# Side-chain variants of a minibinder for bacterial ATP synthase subunit delta

The site on bacterial ATP synthase subunit delta posed a mixed chemical problem: a binder had to cover nonpolar side chains from helices and strands while accommodating the charged and polar groups among them. All structures and binding effects described here came from computation, not from measurement.

Target sequence: MKHKISAKKLSDTLFEISKENNLLDEVNNSVLEFDRILKINRDLKSFMQSKRYSQDEKFSILSETFGAQISNVVLTVLSYVSGVKAVDTIGQIRRNFFEKYKHEKNIVSVHATLSSDISDEDIVAMQKQLSQNLKKEADLTVEVDKSLIGGAKFRIENKFLDASIKSQLKNIKLDLMKI

Starting binder sequence: GLSEKEKRRIKKRLKELLREVVRKGKGGIWLPFVFFLVFLEAFPEDPTPLESEQFQEVFEEALEEVLEEFQ

Co-folded model of the target and the binder:
């Protein structure tokens, strides 16, 4: 058919169906597992990229192959994916769904970009403190960027906080106004 | 803007956390982390530019007062 359905539209549809039917956990696990298999399986990549199958044919093959381990709702959505960017599209579906899933499960993603290494003990302590303050489960991820001159940058969902050592905090309000 | 009552509440919370950082000899990332943590507590919704500037001033004051306590 003529249309190319975006990863965002597919993931939003998958999420709404999953939420309405109390399938969020099952679907999250299914999408994650399928994306993992896809990344290591050349034949599956070629199959998903192929345009020679109708949506019904692709679903039938996916269901026969994965129906015992992957949710049929997921396989239905995946049957609409084809073309050279199919692998990227499926990866994007997984990432978009997982962000909505975390939000629904009251999990808040916090990203920290640090100028220097941090111990695992400190990461655990910071994550615990974040969870207590947010009254939500915090998922803290940390990366180190040694080109960052002093301090740290924090992102919570889509909000930015550029926090640095005392003398450099004056610019922080401008970063917080970015989304 | 932040009221004087709100500024005092924020400063009290900041000093509580900053004393722990200074007492344990922790620095580096923990100072910006305390800033971030109390900022999130103070502004569950986006602050105005004035409120953000006032918060930064309160943070600097709190840090200076705590450091003087340990001299």
């Amino acid at each position: 058919m003529k249309h190319k359905i975006s990863a965002k539209k597919l993931s939003d549809t998958l999420f709404e169906i999953s939420k309405e039917n109390n399938l969020l956990d099952e679907v999250n696990n299914s999408v994650l597992e399928f994306d993992r298999i896809l990344k290591i399986n050349r034949d599956l990549k070629s199959f998903m990229q192929s345009k020679r199958y109708s949506q019904d044919e692709k679903f039938s093959i996916l269901s026969e192959t994965f129906g015992a381990q992957i949710s049929n709702v997921v396989l239905t959505v995946l049957s609409y994916v084809s073309g050279v960017k199919a692998v990227d599209t499926i990866g994007q579906i997984r990432r978009n769904f997982f962000e909505k899933y975390k939000h629904e499960k009251n999990i808040v993603s916090v990203h920290a970009t640090l100028s220097s290494d941090i111990s695992d003990e400190d990461i655990v302590a910071m994550q615990k403190q974040l969870s207590q303050n947010l009254k939500k489960e915090a998922d803290l991820t940390v990366e180190v960027d040694k080109s960052l001159i002093g301090g740290a940058k924090f992102r919570i969902e889509n909000k930015f906080l550029d926090a640095s050592i005392k003398s450099q905090l004056k610019n922080i309000k401008l970063d917080l106004m970015k989304i | 803007g932040l009221s004087e009552k709100e500024k005092r509440r924020i400063k009290k919370r900041l000093k509580e956390l900053l004393r722990e950082v200074v007492r344990k000899g922790k620095g580096g990332i923990w100072l910006p982390f305390v800033f971030f943590l109390v900022f999130l507590e103070a502004f569950p919704e986006d602050p105005t530019p004035l409120e953000s500037e006032q918060f930064q001033e309160v943070f600097e004051e709190a840090l200076e007062e705590v450091l003087e306590e340990f001299q």

The 71-residue binder engaged the site mainly through its second helix. Below, residues numbered up to 71 belong to the binder, and those above 100 to the target. Each design was made from, and compared with, the best design so far.

1. L40F/E53R changed L40, which touched target I156, and E53, which had no stable partner. Predicted affinity was essentially unchanged, and the starting design was retained. F40 reached L134 and K159 as well as I156 in a shifted pose, but the wider contact brought no evident benefit.

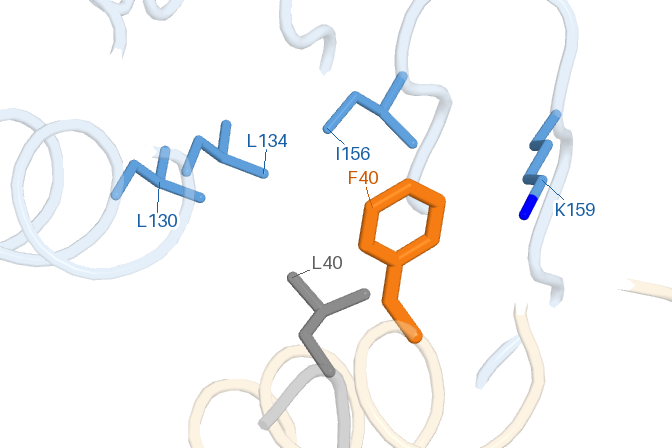
L40F near target L134, I156 and K159, with the old side chain gray, the new one orange and target residues blue. Each close-up shows one of several predicted models, with close polar atoms joined by dashes; only those that persist from model to model count as bonds in the text.

2. P32S/F35Y replaced P32, which grazed target A152, F154 and A163, and F35, which lay against L169 and I172. Predicted affinity rose sharply, and both mutations were carried forward. The pose shifted, S32 hydrogen-bonded to the backbone of A152 and A163, and Y35 met L161 and A163. A small hydroxyl group plausibly suited this exposed backbone better than proline, although neither mutation was tested alone.

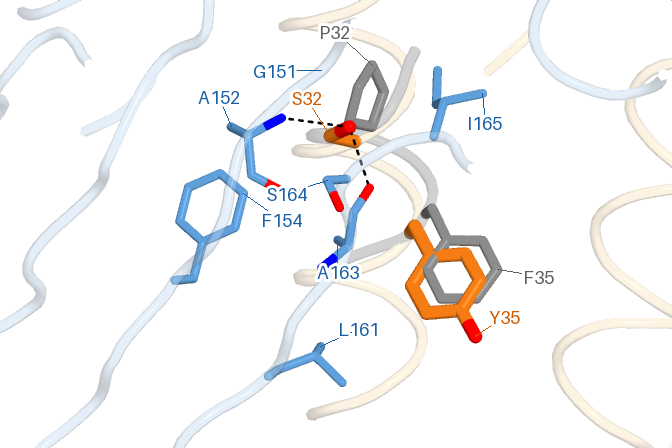
P32S/F35Y with target G151, A152, L161 and A163.

3. I29V/L37F altered I29, which contacted target L114, S116, I118 and G151, and L37, which contacted Q129, L130 and N133. The design was expected to be a weaker binder. V29 kept only L114 and I118, and F37 lost L130, so a poorer fit at either position could have been responsible.

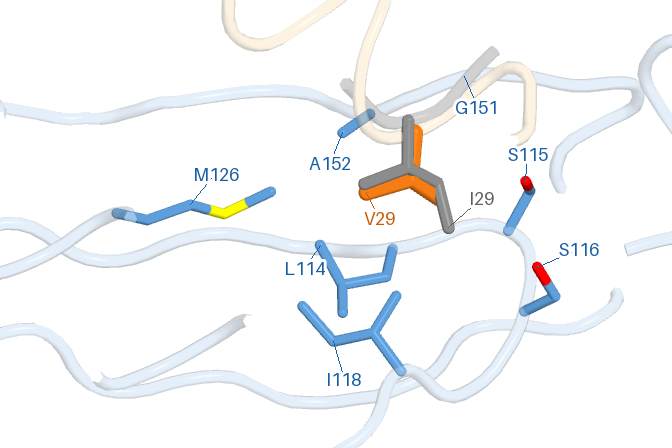
I29V beside target L114, S116, I118 and G151.

4. F39W/Q56D enlarged F39, which rested on target L161, and put a charge at position 56, which had no lasting contact. The pair was predicted to be helpful and was kept. W39 spanned K159 and L161, while the backbones of L37 and F43 gained hydrogen bonds to N133 and K159, respectively. D56 remained unengaged, making the larger ring the likelier, though unproven, contributor.

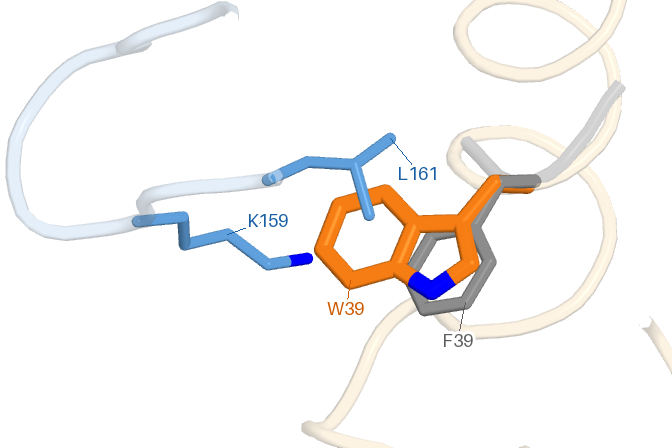
F39W with target K159 and L161.

5. G28E/F33L changed G28, which brushed target G151 and the C-terminal residues, and F33, which sat against M126, Q129 and F154. Predicted affinity fell. E28 hydrogen-bonded to the G151 backbone, and L33 kept the ring's partners and added L130. However, the pose moved, separating I29 from S116 and I118 and F36 from V110, which may have outweighed those gains.

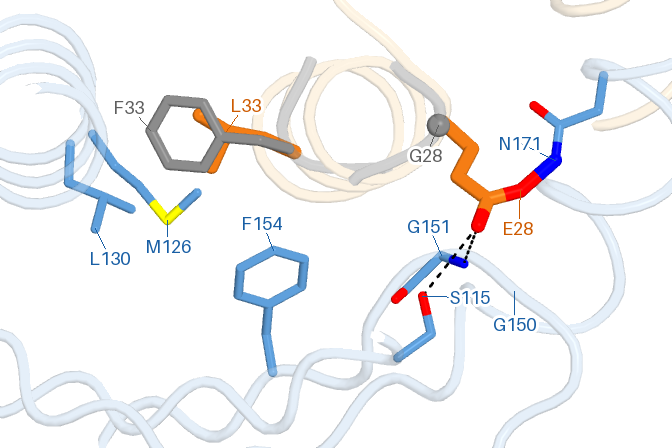
G28E/F33L near target M126, L130, G150, G151 and F154.

6. F33D/D46E replaced the ring lying against target M126, Q129 and F154 and lengthened D46, a loop residue at the edge of K159. The mutations were predicted to be very harmful. No reliable complex could be modelled, probably because a carboxylate is costly to bury among nonpolar side chains.

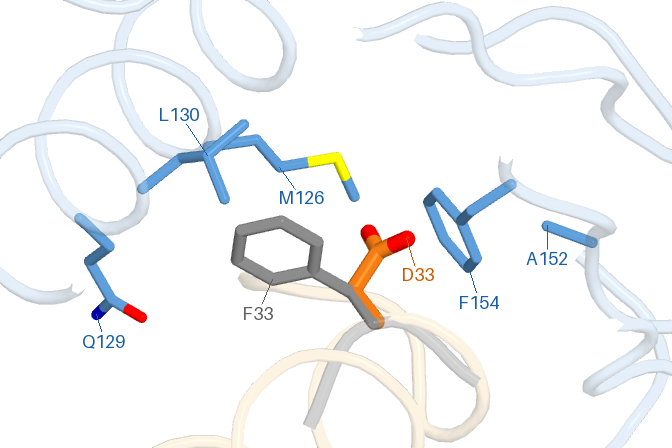
F33D laid onto the earlier design's pose, with target M126, Q129, L130 and F154.

7. F33M/E60H exchanged the same ring for a flexible nonpolar chain and altered E60, which then had no stable partner. This was expected to reduce affinity. M33 gained L130 but lost M126, H60 touched N171, and both I29 and F36 lost contacts. Hydrophobicity without the ring's shape appeared insufficient, although H60 may have contributed.

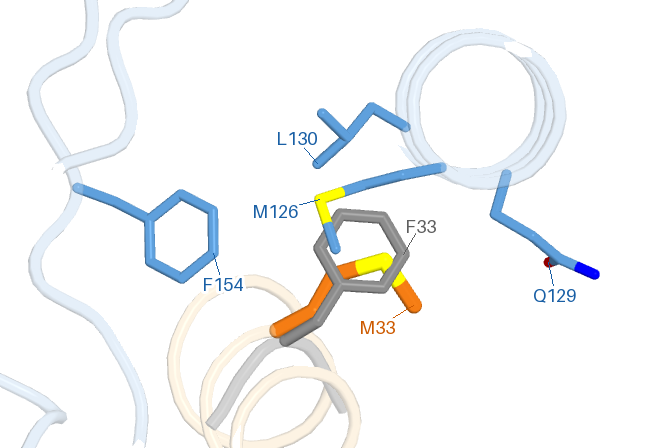
F33M among target M126, Q129, L130 and F154.

8. F33R/F36R substituted both F33, on target M126, Q129 and F154, and F36, on V110, F154, I156 and L161. Predicted affinity fell steeply. The binder had no dependable placement, consistent with two positive charges being poorly tolerated in the hydrophobic patch around F154.

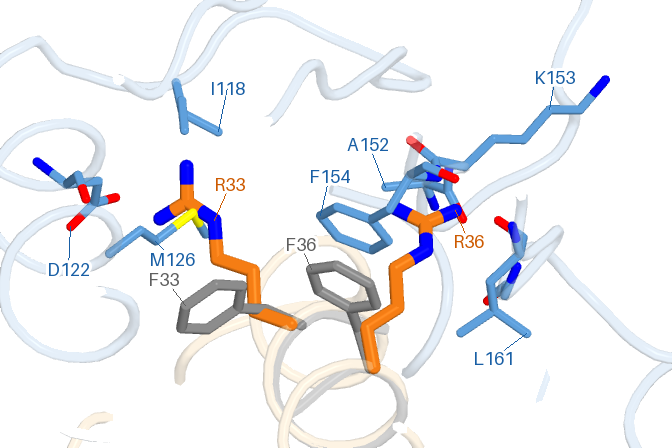
F33R/F36R laid onto the earlier design's pose, near target M126, F154 and L161.

9. F36H/L40D changed F36, which covered target V110, F154, I156 and L161, and L40, which shared I156. A much weaker binder was expected. The bound arrangement was uncertain, but polar groups facing these nonpolar strand residues would probably have shed water without compensation.

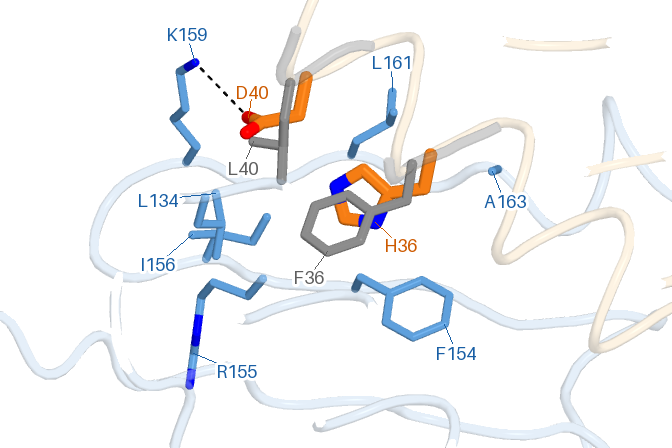
F36H/L40D with target F154, I156, K159 and L161.

10. I29V/L31K/F33Y altered I29, in the target patch around L114 and I118; L31, against L176 and M177; and F33, against M126, Q129 and F154. The combination was expected to reduce affinity greatly. V29 again lost S116 and G151, and K31 made no lasting contact. Y33 hydrogen-bonded to the backbone of M126 and L130, but this apparently failed to offset the lost packing.

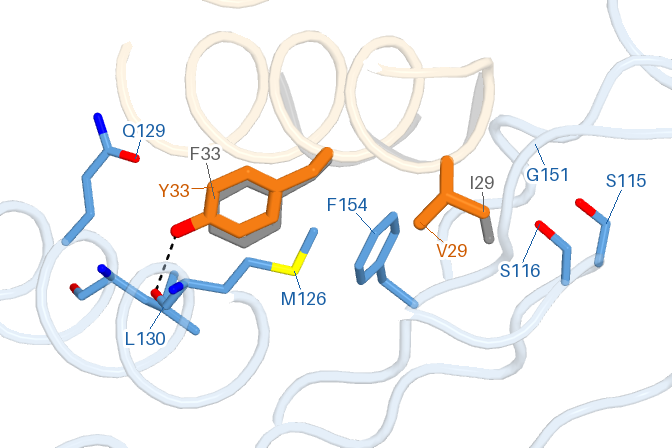
I29V/F33Y near target S116, M126, L130, G151 and F154.

11. R9K/G28A/Y35R changed the unengaged R9, the marginally engaged G28 near target G151 and the C-terminus, and Y35, which lay on L161 and A163. Predicted affinity rose, and all three mutations were carried forward. K9 stayed free, A28 made only glancing contact, and R35 kept just A163. Nearby, G27 formed a backbone-to-backbone hydrogen bond with I179, and L31 met L174 and I179. Better seating of the target's tail, perhaps aided by helix-favoring alanine, could explain the gain, but no single mutation could be credited.

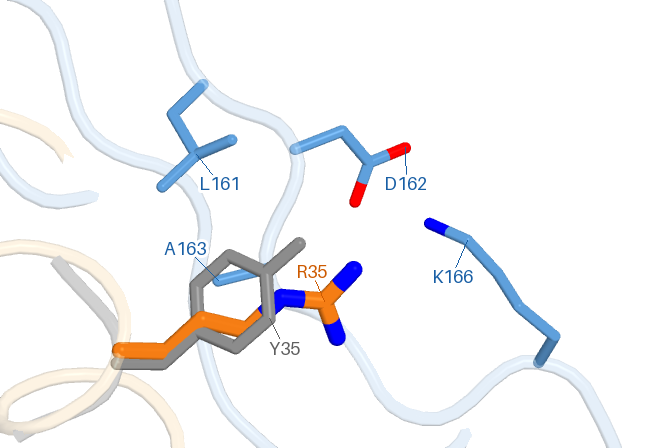
Y35R beside target L161, D162, A163 and K166.

12. I29T/S32Y/F36Y modified I29, on target L114, I118 and G151; S32, bonded to the A152 and A163 backbone; and F36, in the patch around F154. Predicted affinity dropped markedly. T29 lost G151, Y32 bonded instead to the backbone of G151 and N171, and Y36 retained only F154 and L161. Bulk at position 32 and polarity at the other two were all plausible causes.

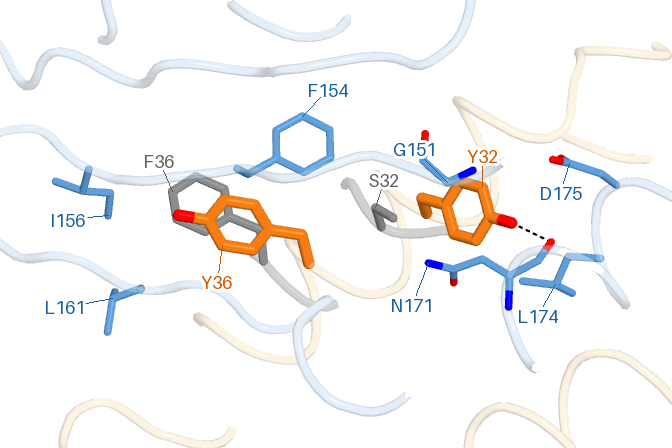
S32Y/F36Y with target G151, F154, L161 and N171.

13. S32A/R35Y removed the hydroxyl bonded to target A152 and A163 and restored tyrosine in place of R35, which touched A163. The pair was predicted to be harmful. A32 still touched G151 and A152 but lacked the serine's hydrogen bonds. Y35 and D56 engaged K166, yet the G27–I179 bond and a salt bridge between E60 and K170 disappeared. The lost interactions seemed to matter more than the new ones.

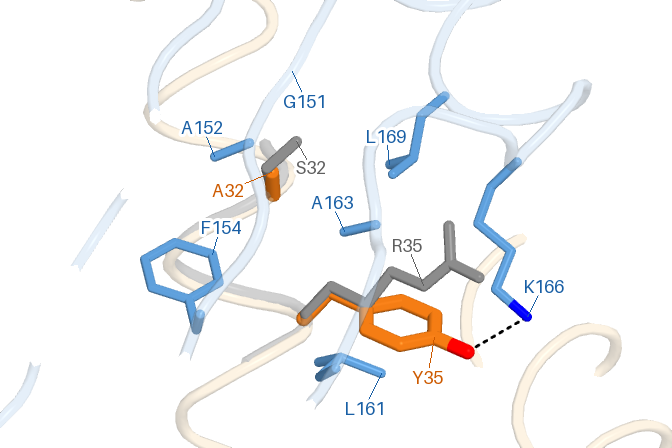
S32A/R35Y near target A152, L161, A163 and K166.

14. F33S/P44Y replaced F33, which covered target M126, Q129, L130 and F154, and P44, whose backbone bonded to K159. This design was expected to be a far weaker binder. Y44 preserved that bond, whereas S33 hydrogen-bonded to Q129 but packed only against F154, and W30 lost its bond to D122. Loss of the ring's nonpolar surface was the likelier cause.

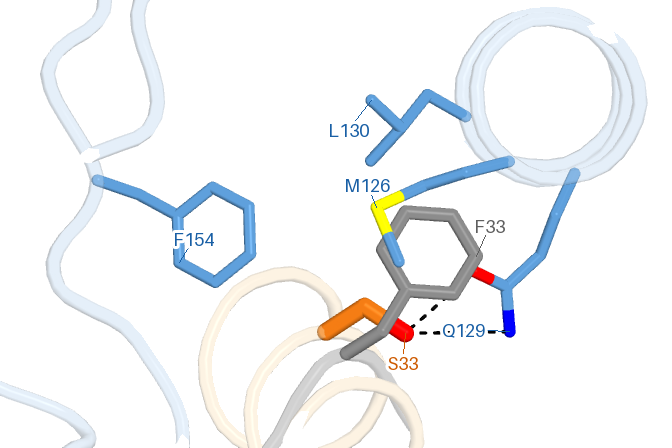
F33S with target M126, Q129, L130 and F154.

15. G27Y/F36W enlarged G27, the backbone partner of target I179, and F36, which contacted V110, L130, F154, I156 and L161. Predicted affinity fell substantially. W36 kept most of these partners and bonded to the F154 backbone, but the pose shifted, Y27 disengaged, and L31 lost L174 and I179. Either position may have lacked room for the added bulk.

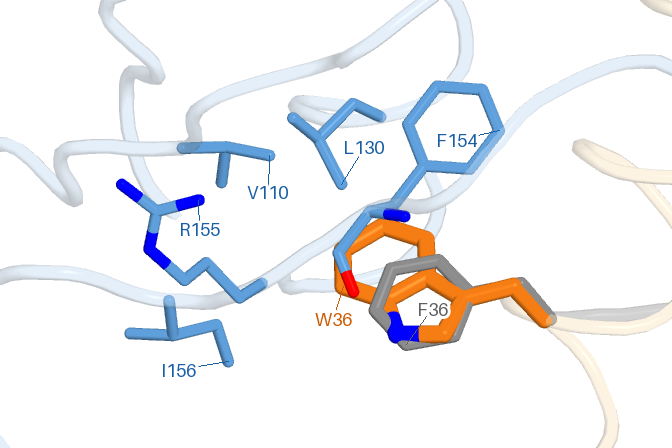
F36W with the old binder laid onto the new pose, near target V110, L130, F154 and I156.

16. G25A/I29A/E60H changed G25, which skimmed target K178 and I179; I29, on L114, I118 and G151; and E60, paired with K170. A weaker binder was expected. A29 scarcely reached the target, A25 and H60 had no stable partners, and the G27–I179 and S32–A152 bonds were lost. Reduced packing and the missing polar interactions probably shared responsibility.

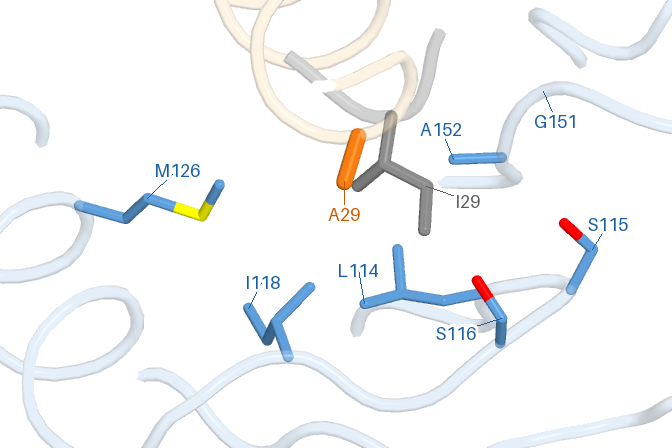
I29A beside target L114, I118, M126 and G151.

17. F36Q/L67R introduced polar side chains at F36, in the patch around target F154, and at L67, which touched M177 and I179 from the third helix. The mutations were predicted to be strongly harmful. In a shifted pose, Q36 kept only F154 and L161, R67 disengaged, and G27 and L31 lost their hold on I179. Two separate nonpolar contact regions appeared to have been disrupted together.

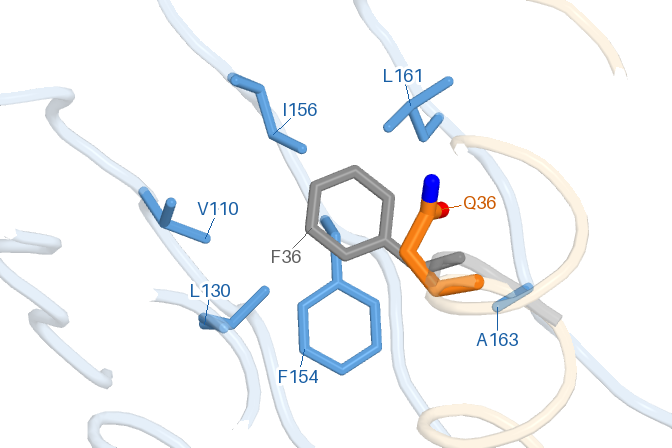
F36Q among target V110, L130, F154, I156 and L161.

18. S32F/L37N/L67Y altered S32, bonded to target A152 and A163; L37, along Q129, L130 and N133; and L67, on M177 and I179. This was expected to reduce affinity severely. No trustworthy pose emerged, so crowding at position 32 and lost hydrophobicity at position 37 remained conjectures.

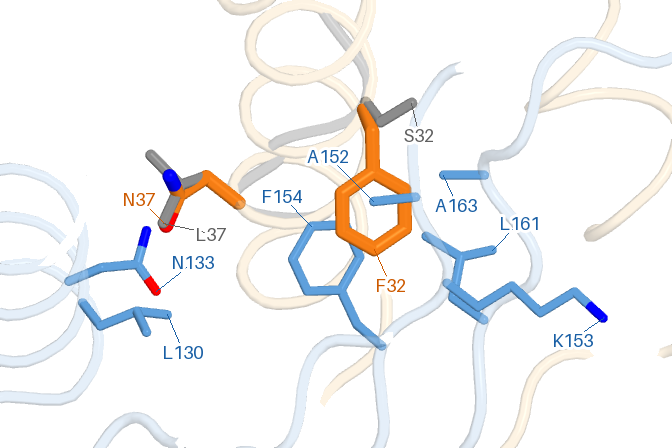
S32F/L37N laid onto the earlier design's pose, with target L130, N133, A152 and A163.

Design 11 was the best overall. It carried R9K/G28A/P32S/F35R/F39W/Q56D relative to the start and was expected to be a much stronger binder, with a confidently modelled interface.

Final binder sequence: GLSEKEKRKIKKRLKELLREVVRKGKGAIWLSFVRFLVWLEAFPEDPTPLESEQFDEVFEEALEEVLEEFQ

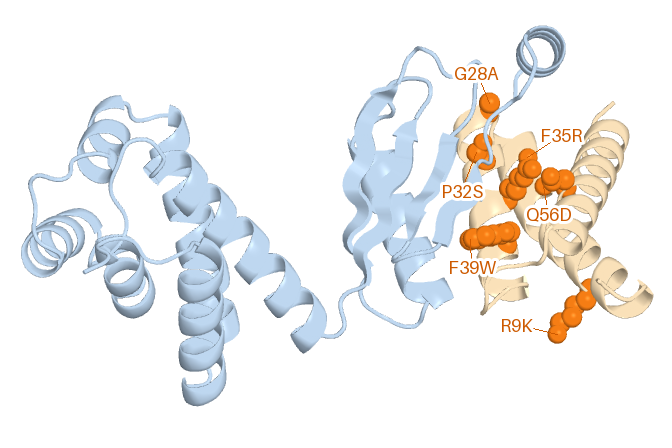
The final complex, with the target pale blue, the binder pale orange and side chains that differ from the start as orange spheres.

The predictions favored a nonpolar face on the binder's second helix, centered on phenylalanines at positions 33 and 36 against target F154 and its neighbors. Every design that replaced either ring had lower predicted affinity, even with another aromatic residue, although each also carried other mutations. Around this core, the preferred residues were isoleucine at 29 against L114 and I118, leucine at 37 against L130, and tryptophan at 39 across K159 and L161. At position 32 the predictions favored serine, small and able to hydrogen-bond to the target backbone.

At the margins, G27, L31 and L67 held the target's C-terminal end, E60 paired with K170, and W30, never varied, bonded to D122. Position 35 did not require a ring, and position 40 tolerated phenylalanine. The predictions argued against charged or polar groups in the core, shorter side chains at 29, bulk at 27 or 32, and new hydrogen bonds obtained at the expense of nonpolar packing.